# Antibody mutations at an interface with bacterial NADH-quinone oxidoreductase

The surface covered by the antibody comprised a face of β-strands, the adjoining loops and a helical stretch near the C-terminus of the target, a sequence from bacterial NADH-quinone oxidoreductase. Acidic and basic side chains lay among small hydrophobic patches across this site.

Target sequence: MVQPDVIKELKEKLGKKILKWEEKPPQRYYFTIPREDILEAANFIFKKQGARFIIESGVDTPRAMEILYHFSFDELNKIVTLKVLLSKDECEVESIAPVIPGASWIEREIAELLGVKFLNHPDPRRLLLAEDWPEGEFPLRQEVRENQ

Starting antibody Fv: VH: QVQLVESGGGVVRPGRSLRLSCAASGFTFSSYAMNWVRQAPGKGLEWVAYIRRSGRSTYYRDSVKGRFTISRDDSKNTLYLQMNSLRTEDTAVYYCARQPEPFEYHGEILYDEDVWGLGTTVTVSS VL: DIVMTQSPLSLSVTPGEPASISCRSSQSYLNLFYLLDIDWYLQKPGHSPQLLIYLTSNRFSGVPDRFSGSGSGTEYTLKISRVEAEDVGVYYCMQSQDYPPTFGQGTKLEIK

This is the structural model for those sequences.
Amino acid sequence: MVQPDVIKELKEKLGKKILKWEEKPPQRYYFTIPREDILEAANFIFKKQGARFIIESGVDTPRAMEILYHFSFDELNKIVTLKVLLSKDECEVESIAPVIPGASWIEREIAELLGVKFLNHPDPRRLLLAEDWPEGEFPLRQEVRENQ
Amino acid sequence: QVQLVESGGGVVRPGRSLRLSCAASGFTFSSYAMNWVRQAPGKGLEWVAYIRRSGRSTYYRDSVKGRFTISRDDSKNTLYLQMNSLRTEDTAVYYCARQPEPFEYHGEILYDEDVWGLGTTVTVSS
Amino acid sequence: DIVMTQSPLSLSVTPGEPASISCRSSQSYLNLFYLLDIDWYLQKPGHSPQLLIYLTSNRFSGVPDRFSGSGSGTEYTLKISRVEAEDVGVYYCMQSQDYPPTFGQGTKLEIK
Repeated sequence: MVQPDVIKELKEKLGKKILKWEEKPPQRYYFTIPREDILEAANFIFKKQGARFIIESGVDTPRAMEILYHFSFDELNKIVTLKVLLSKDECEVESIAPVIPGASWIEREIAELLGVKFLNHPDPRRLLLAEDWPEGEFPLRQEVRENQ
Repeated sequence: QVQLVESGGGVVRPGRSLRLSCAASGFTFSSYAMNWVRQAPGKGLEWVAYIRRSGRSTYYRDSVKGRFTISRDDSKNTLYLQMNSLRTEDTAVYYCARQPEPFEYHGEILYDEDVWGLGTTVTVSS
Repeated sequence: DIVMTQSPLSLSVTPGEPASISCRSSQSYLNLFYLLDIDWYLQKPGHSPQLLIYLTSNRFSGVPDRFSGSGSGTEYTLKISRVEAEDVGVYYCMQSQDYPPTFGQGTKLEIK
């Protein structure tokens, strides 16, 4: 039985929407795509290709707020990361939690620590910060770290 | 026309202060983060400072932190750089630059127009 | 700080011939989850810098297709398939993935 080439399938699915991709041996693959395509891409990787969701992470960079979505094809020993770029002043992206429930918790963490708004998130409550933490203050943003 | 124009450069002695201004026109200034980038004579480009469109979030390169203050007045469409305790190594042409912002159009990520001023010269010498 | 090192620092090219500029970063990964990306700028004589390539390989709007960018890890390349007189100036690579943003030293391109 021929094993599917999940990387080739993903490249074909995303097509011209891939802004950049990179292979880092052994078996790590990174794809930068538009934020508006993230829910469709995550659904394809998770539901159609059957990858396991590892984690989602956020990064405050000089260029943009970056969100990274990590998936594992355990039997193929491959890790695929999707990356989207958000404006740091308009940090909005569709939540993947409706498709991938395991992302719900980490998206709450990213939202409260970095100020990303996850549209259509099923449970957008605070997870880590105290209730009296000031609204609009995001402790992992670079300006907070630089001013300490 | 989208335009940035710097002013306020000059020749000063070490330890003195200067305030640079950058006048913006042809775009919604309040919607953009802004940068100062400098270029010493015969040298390459060096990022100096960044301010978000909110005006409260600022970043500086280490060599100017505590001496330089980036600020903005959105009602005047003007970016500022207050430079205190100037040193000879601060001698450069200073550019203001609009931060390129990614946006999505028909399933593609595109960047906004790349906008830089023409620069204003600061010379710090004894 | 991430140091960006360009080579060559200067090159002279006969019009119509290709040119290649290299940029090497002091590191390729910021941590387990993040990769470095770079941009390329051209500063024509007497002008301010202008963006050519963003996110390593994407041409900015209005940039001719004779310009291309590639690379990964610590090694990045800007190529010009056929140099024209308007391409004269200083080329800079820049990273904007980690604070502070940093530029390479620049590569001066001249026409023979």

All structures and binding outcomes were computed, and none was measured. Antibody residues are labelled heavy or light, and numbering runs sequentially along each chain, without an antibody numbering scheme. Each mutant was built on and compared with the current lead, initially the starting Fv.

## Heavy CDR-H2 and the light-chain loops

The predicted affinity conferred by heavy R52Y and Y59L with light L35A and Q97W trailed that of the current lead by a wide margin. In the lead, heavy R52 formed a salt bridge with target E143, and heavy Y59 hydrogen-bonded to the same glutamate. Light L35 rested against target E22 and Y30, while light Q97 hydrogen-bonded to target E66. The mutant could not be placed reliably, so its contacts were unknown, but removing both a charge and a hydroxyl that served target E143 was a plausible cost.

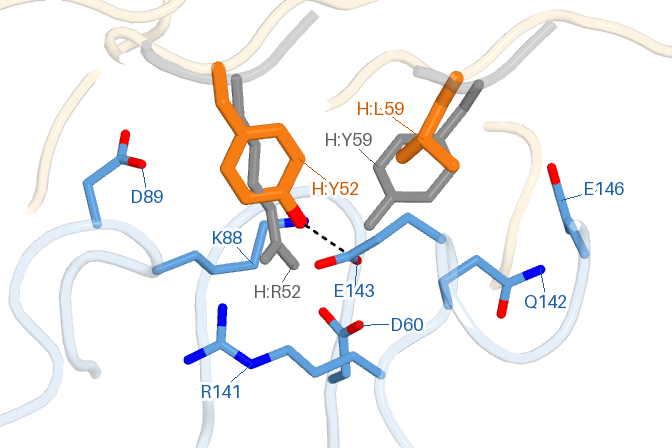
Heavy R52Y and Y59L near target K88, R141, Q142 and E143, with old side chains in gray, new ones in orange and target residues in blue. These views use one predicted model apiece and draw its polar contacts as dashes; the text follows the consensus of the predictions, so the two can differ.

For heavy Y59K with light F33L and Q97W, the direction of predicted binding was steeply downward. The mutations removed the aromatic rings that had lain against target Q142 and E143 (heavy Y59) and target H70 (light F33). Lysine might have suited the acidic helix, but no dependable complex emerged to show it. Light Q97W, shared with the previous mutant, may have crowded target E66 with a bulky ring in place of a flexible amide.

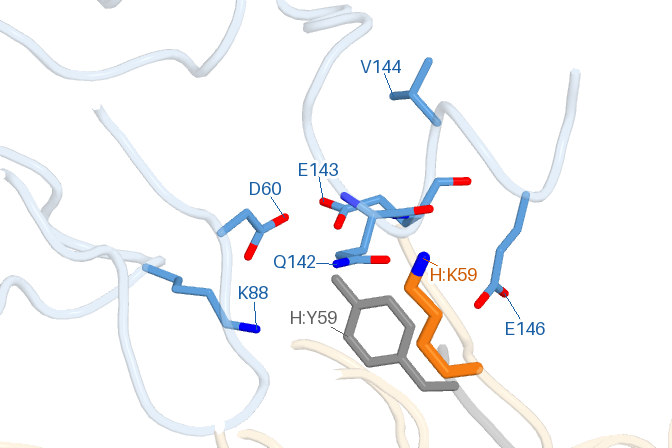
Heavy Y59K beside target Q142, E143 and E146.

In the variant carrying heavy R52W, R53T and G107N with light L35R, modelled recognition of the target was poorer. The two heavy-chain arginines had formed salt bridges, R52 with target E143 and R53 with target D89 and E90, which neutral replacements could not supply. Heavy G107 had made a backbone hydrogen bond to target E36, and light L35R put a charge at a packing position. The binding geometry was uncertain, so lost charge pairing remained only a likely explanation.

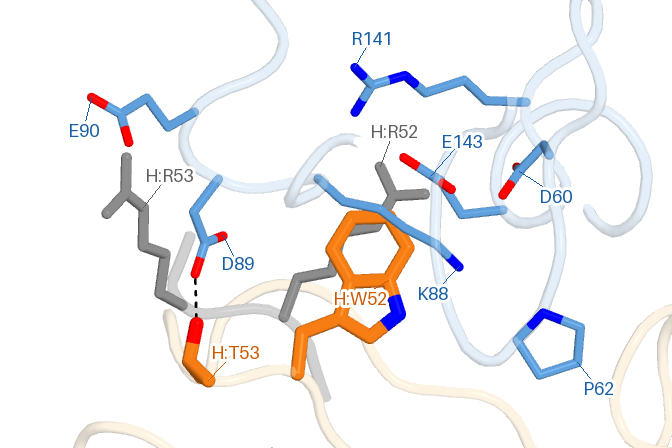
Heavy R52W and R53T near target K88, D89, E90 and E143.

## The target loop from D60 to R63

With heavy S57T and Q99N and light D37Q and Y99F in place, predicted binding fell sharply. Light D37 had formed salt bridges with target K20 and K83. Light Y99 had lain along target D60, T61 and P62, hydrogen-bonding to D60, K88 and the T61 backbone. Heavy S57 had hydrogen-bonded to target E143, whereas heavy Q99 only grazed the loop. No reliable structure resulted, but the seemingly conservative light-chain mutations deleted the charge and hydroxyl that these residues had used.

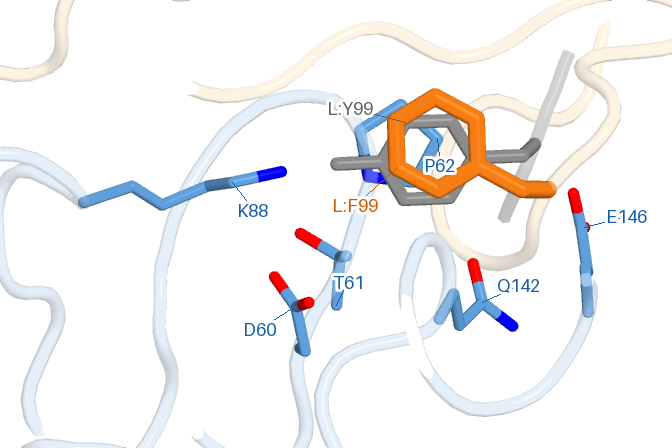
Light Y99F against target D60, T61, P62 and K88.

Upon introduction of heavy S54D and Y111Q with light Y99F, the complex was predicted to form far less readily. Heavy Y111 had both packed against and hydrogen-bonded to target R63, and light Y99 again lost its hydroxyl. Heavy S54 had sat at the edge of target D89, where an aspartate could be repelled, although the model was too uncertain to confirm this.

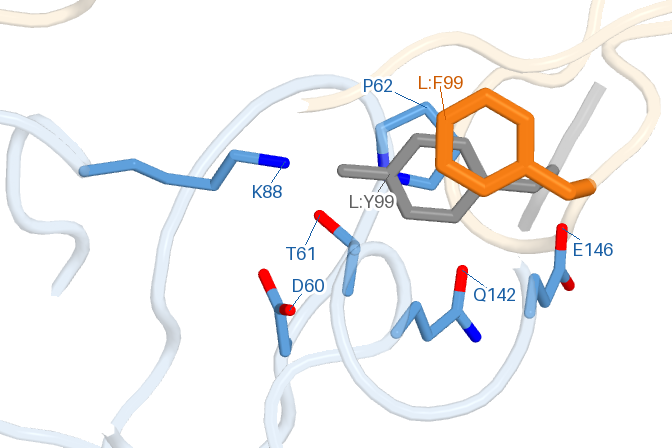
Light Y99F with target D60, P62, K88 and Q142.

The mutant combining light L35E, D39M and L55F showed greatly diminished binding in the prediction. Light D39 had formed a salt bridge with target R63, while light L55 packed against target R63 and L85. Methionine could not retain that charge pair, and glutamate at light position 35 risked repelling target E22. Both explanations rested on the lead's contacts, because the mutant's position was unresolved.

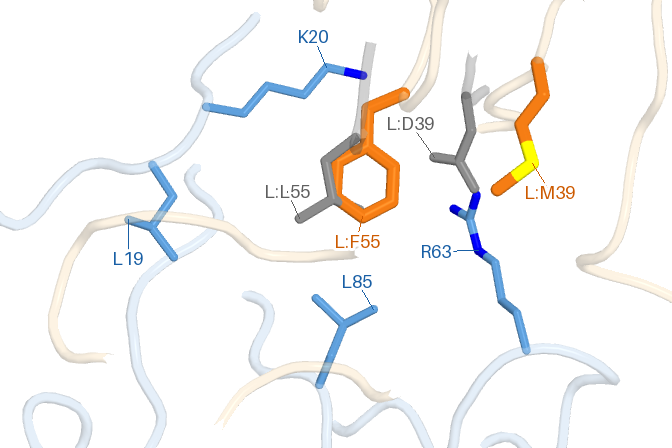
Light L55F and D39M near target K20, R63 and L85.

## The strand face around target K20

The computed affinity conferred by light D37L, T56V, Y99L and P101T lay far below that of the current lead. Target K20 had been held by a salt bridge from light D37 and a hydrogen bond from light T56, and both partners became nonpolar. Light Y99 and P101 had packed against target P62. No trustworthy arrangement was found, but covering a lysine without a polar partner is generally costly.

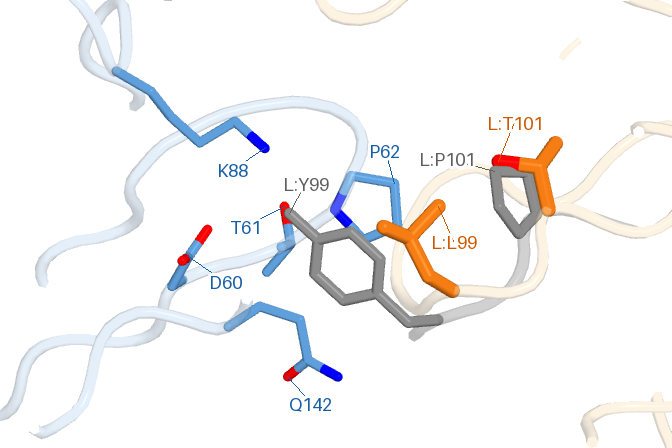
Light Y99L and P101T, laid onto the earlier design's pose, near target D60, T61 and P62.

Heavy S57T and Q99N with light N58F moved predicted binding downward. Light N58 had hydrogen-bonded to the backbone of target L19, which a phenyl ring cannot do. Threonine kept a hydroxyl for target E143 but added a branch. Without a dependable model of the complex, the contacts did not identify the cause.

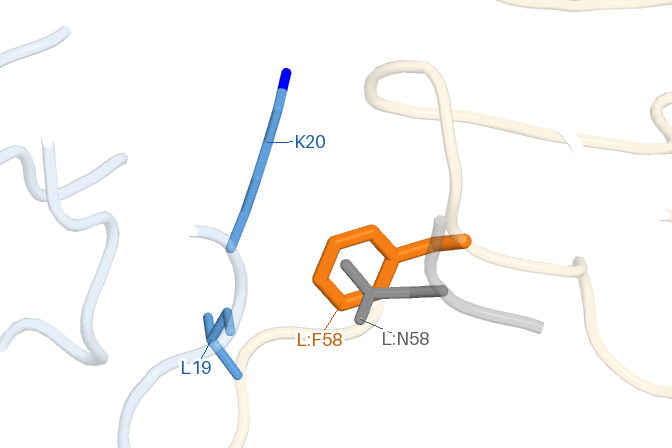
Light N58F beside target L19 and K20.

In the variant with heavy Y111L and light L35F, D37S and I38Y, predicted recognition was much poorer. The mutations removed a hydrogen-bond partner of target R63 (heavy Y111) and the charge paired with target K20 and K83 (light D37). They also added rings at light positions 35 and 38, the latter having had no consistent target contact. Distortion of light CDR-L1 was conceivable, but the binding mode remained undetermined.

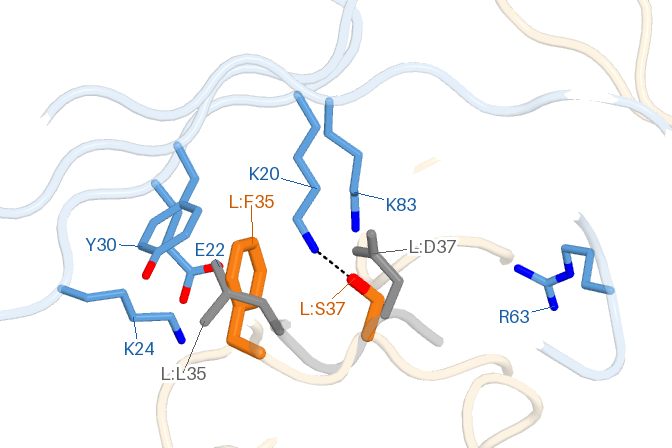
Light L35F and D37S near target K20, E22, Y30 and K83.

## Target R63, E66 and K83

With heavy P102V and light Y34N, N58F and D98V in place, predicted binding rose markedly, and this mutant became the current lead. Light Y34 had packed against target V59 and L68. Asparagine kept the L68 contact and added hydrogen bonds to target E66 and K83, consistent with an amide's ability to both donate and accept. Heavy P102 had only brushed target L85, whereas valine packed against target R63 and made a backbone-to-backbone hydrogen bond with it, perhaps because replacing proline freed the backbone.

Light F58 traded the bond to target L19 for packing against target K20, and light V98 remained marginal to target P62. Elsewhere, heavy Y59 gained contact with target E146, the heavy S57 hydrogen bond moved to the backbone of target E143, and heavy R53 lost target E90. All four mutations were carried forward, although none could be credited alone.

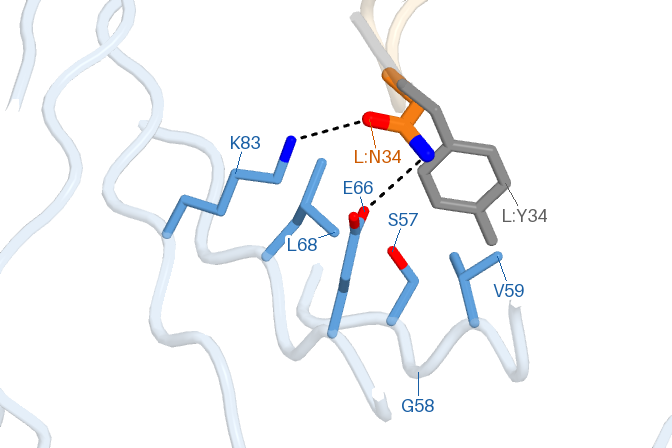
Light Y34N among target V59, E66, L68 and K83.

Upon introduction of heavy R56K and V102T with light D37N and S96M, the modelled complex formed less readily. Heavy T102 kept valine's contacts and added a hydrogen bond to target R63, against which light M96 also packed. However, light N37 lost the salt bridge with target K20, and heavy K56 gave up a marginal contact with target N147. The lost charge pair may have outweighed the gains.

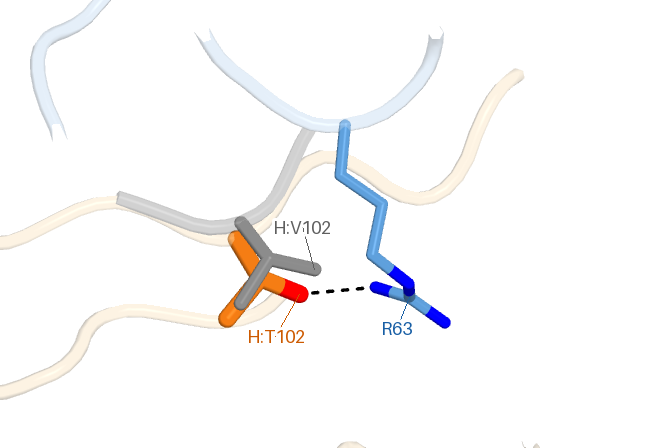
Heavy V102T beside target R63.

For the light N34E, D37Y and F58I mutant, computed binding was diminished. Light E34 touched target V59 but lost the hydrogen bonds to target E66 and K83, placing a negative charge close to E66. Light Y37 hydrogen-bonded to target K83 at the expense of the K20 salt bridge, and light I58 scarcely reached K20. New contacts elsewhere, including light F33 with target I79, apparently did not compensate.

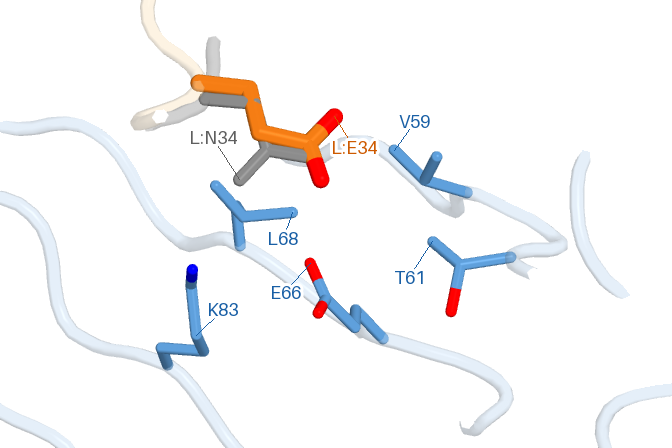
Light N34E near target V59, E66 and K83.

## Light-chain contacts with target Y30, K20 and P62

The predicted affinity conferred by light L32Y, F58W and Y99F trailed that of the current lead. Light Y32 stayed as peripheral to target R28 and Y30 as leucine had been, and the larger light W58 lost close packing with target K20. Light F99 kept target P62 but lost Q142. Light Y99 showed no hydrogen bonds to the target in this lead, so reduced packing was the likelier explanation.

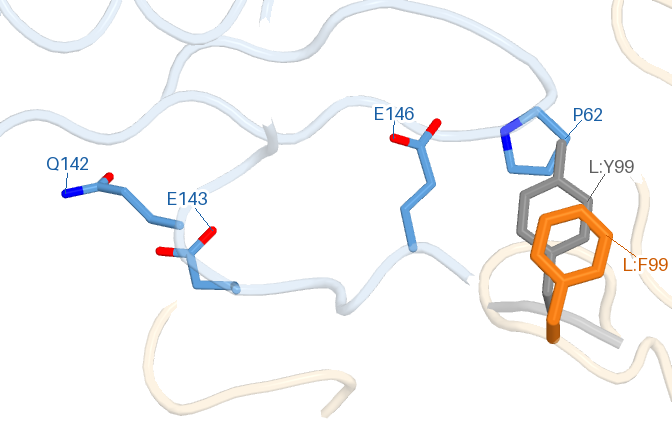
Light Y99F near target P62 and Q142.

For light N31D, L35I and S57D, the direction of predicted binding was upward, and all three were retained. Light S57 had only skirted target K20, whereas aspartate formed a salt bridge with it, and the light L55 backbone gained a hydrogen bond to the same lysine. Light position 31, previously without a consistent contact, now hydrogen-bonded through its backbone to target K24 and Y30. Light I35 kept target E22 and Y30 but released K24, and heavy V102 lost its packing against target R63. Fuller pairing of target K20 plausibly contributed, though it was not tested separately.

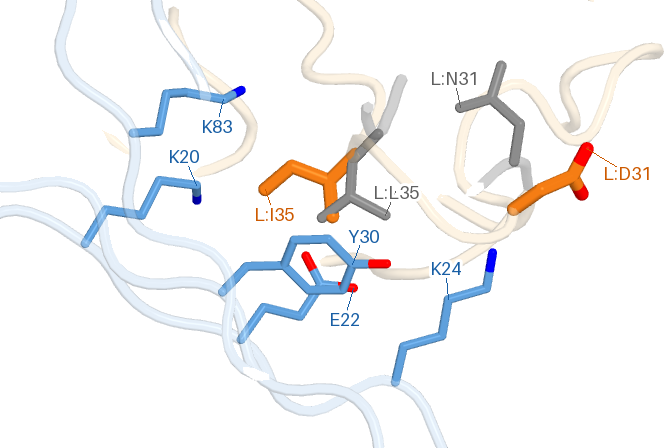
Light L35I and N31D near target E22, K24 and Y30.

## The whole interface

The best design combined heavy P102V with light N31D, Y34N, L35I, S57D, N58F and D98V. It was predicted to bind far better than the starting Fv, with moderate confidence in the modelled interface.

Final antibody Fv: VH: QVQLVESGGGVVRPGRSLRLSCAASGFTFSSYAMNWVRQAPGKGLEWVAYIRRSGRSTYYRDSVKGRFTISRDDSKNTLYLQMNSLRTEDTAVYYCARQPEVFEYHGEILYDEDVWGLGTTVTVSS VL: DIVMTQSPLSLSVTPGEPASISCRSSQSYLDLFNILDIDWYLQKPGHSPQLLIYLTDFRFSGVPDRFSGSGSGTEYTLKISRVEAEDVGVYYCMQSQVYPPTFGQGTKLEIK

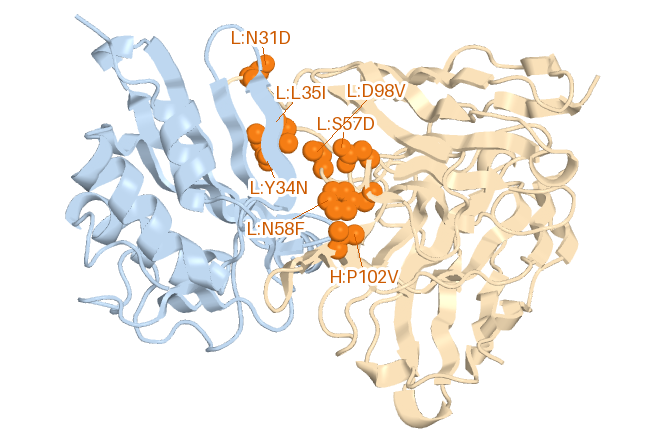
The whole final complex, with the target in pale blue, the antibody in pale orange and side chains that differ from the start as orange spheres.

The predictions favored acidic partners for the target's basic residues: light D37 and D57 for K20, light D39 for R63 and heavy E104 for R35. Conversely, heavy R52 and R53 paired with target D89, and heavy R52 also with target E143. The preferred design had a small neutral amide at light 34 for target E66 and K83, glutamine at light 97 for target E66, and an aliphatic side chain at light 35 against target Y30. It kept tyrosine at light 99 against target P62 and K88, and valine at heavy 102 bonded through its backbone to target R63.

The predictions disfavored combinations that removed the light D37 charge, replaced light Y99 or heavy R52, put glutamate at light 34, or put tryptophan at light 58 or 97. Alanine, charged and aromatic residues at light 35 likewise appeared only in poorer mutants. Because every mutant carried several mutations, these preferences were inferences. Together they favored keeping existing charge pairs and adding compact polar partners over adding bulk.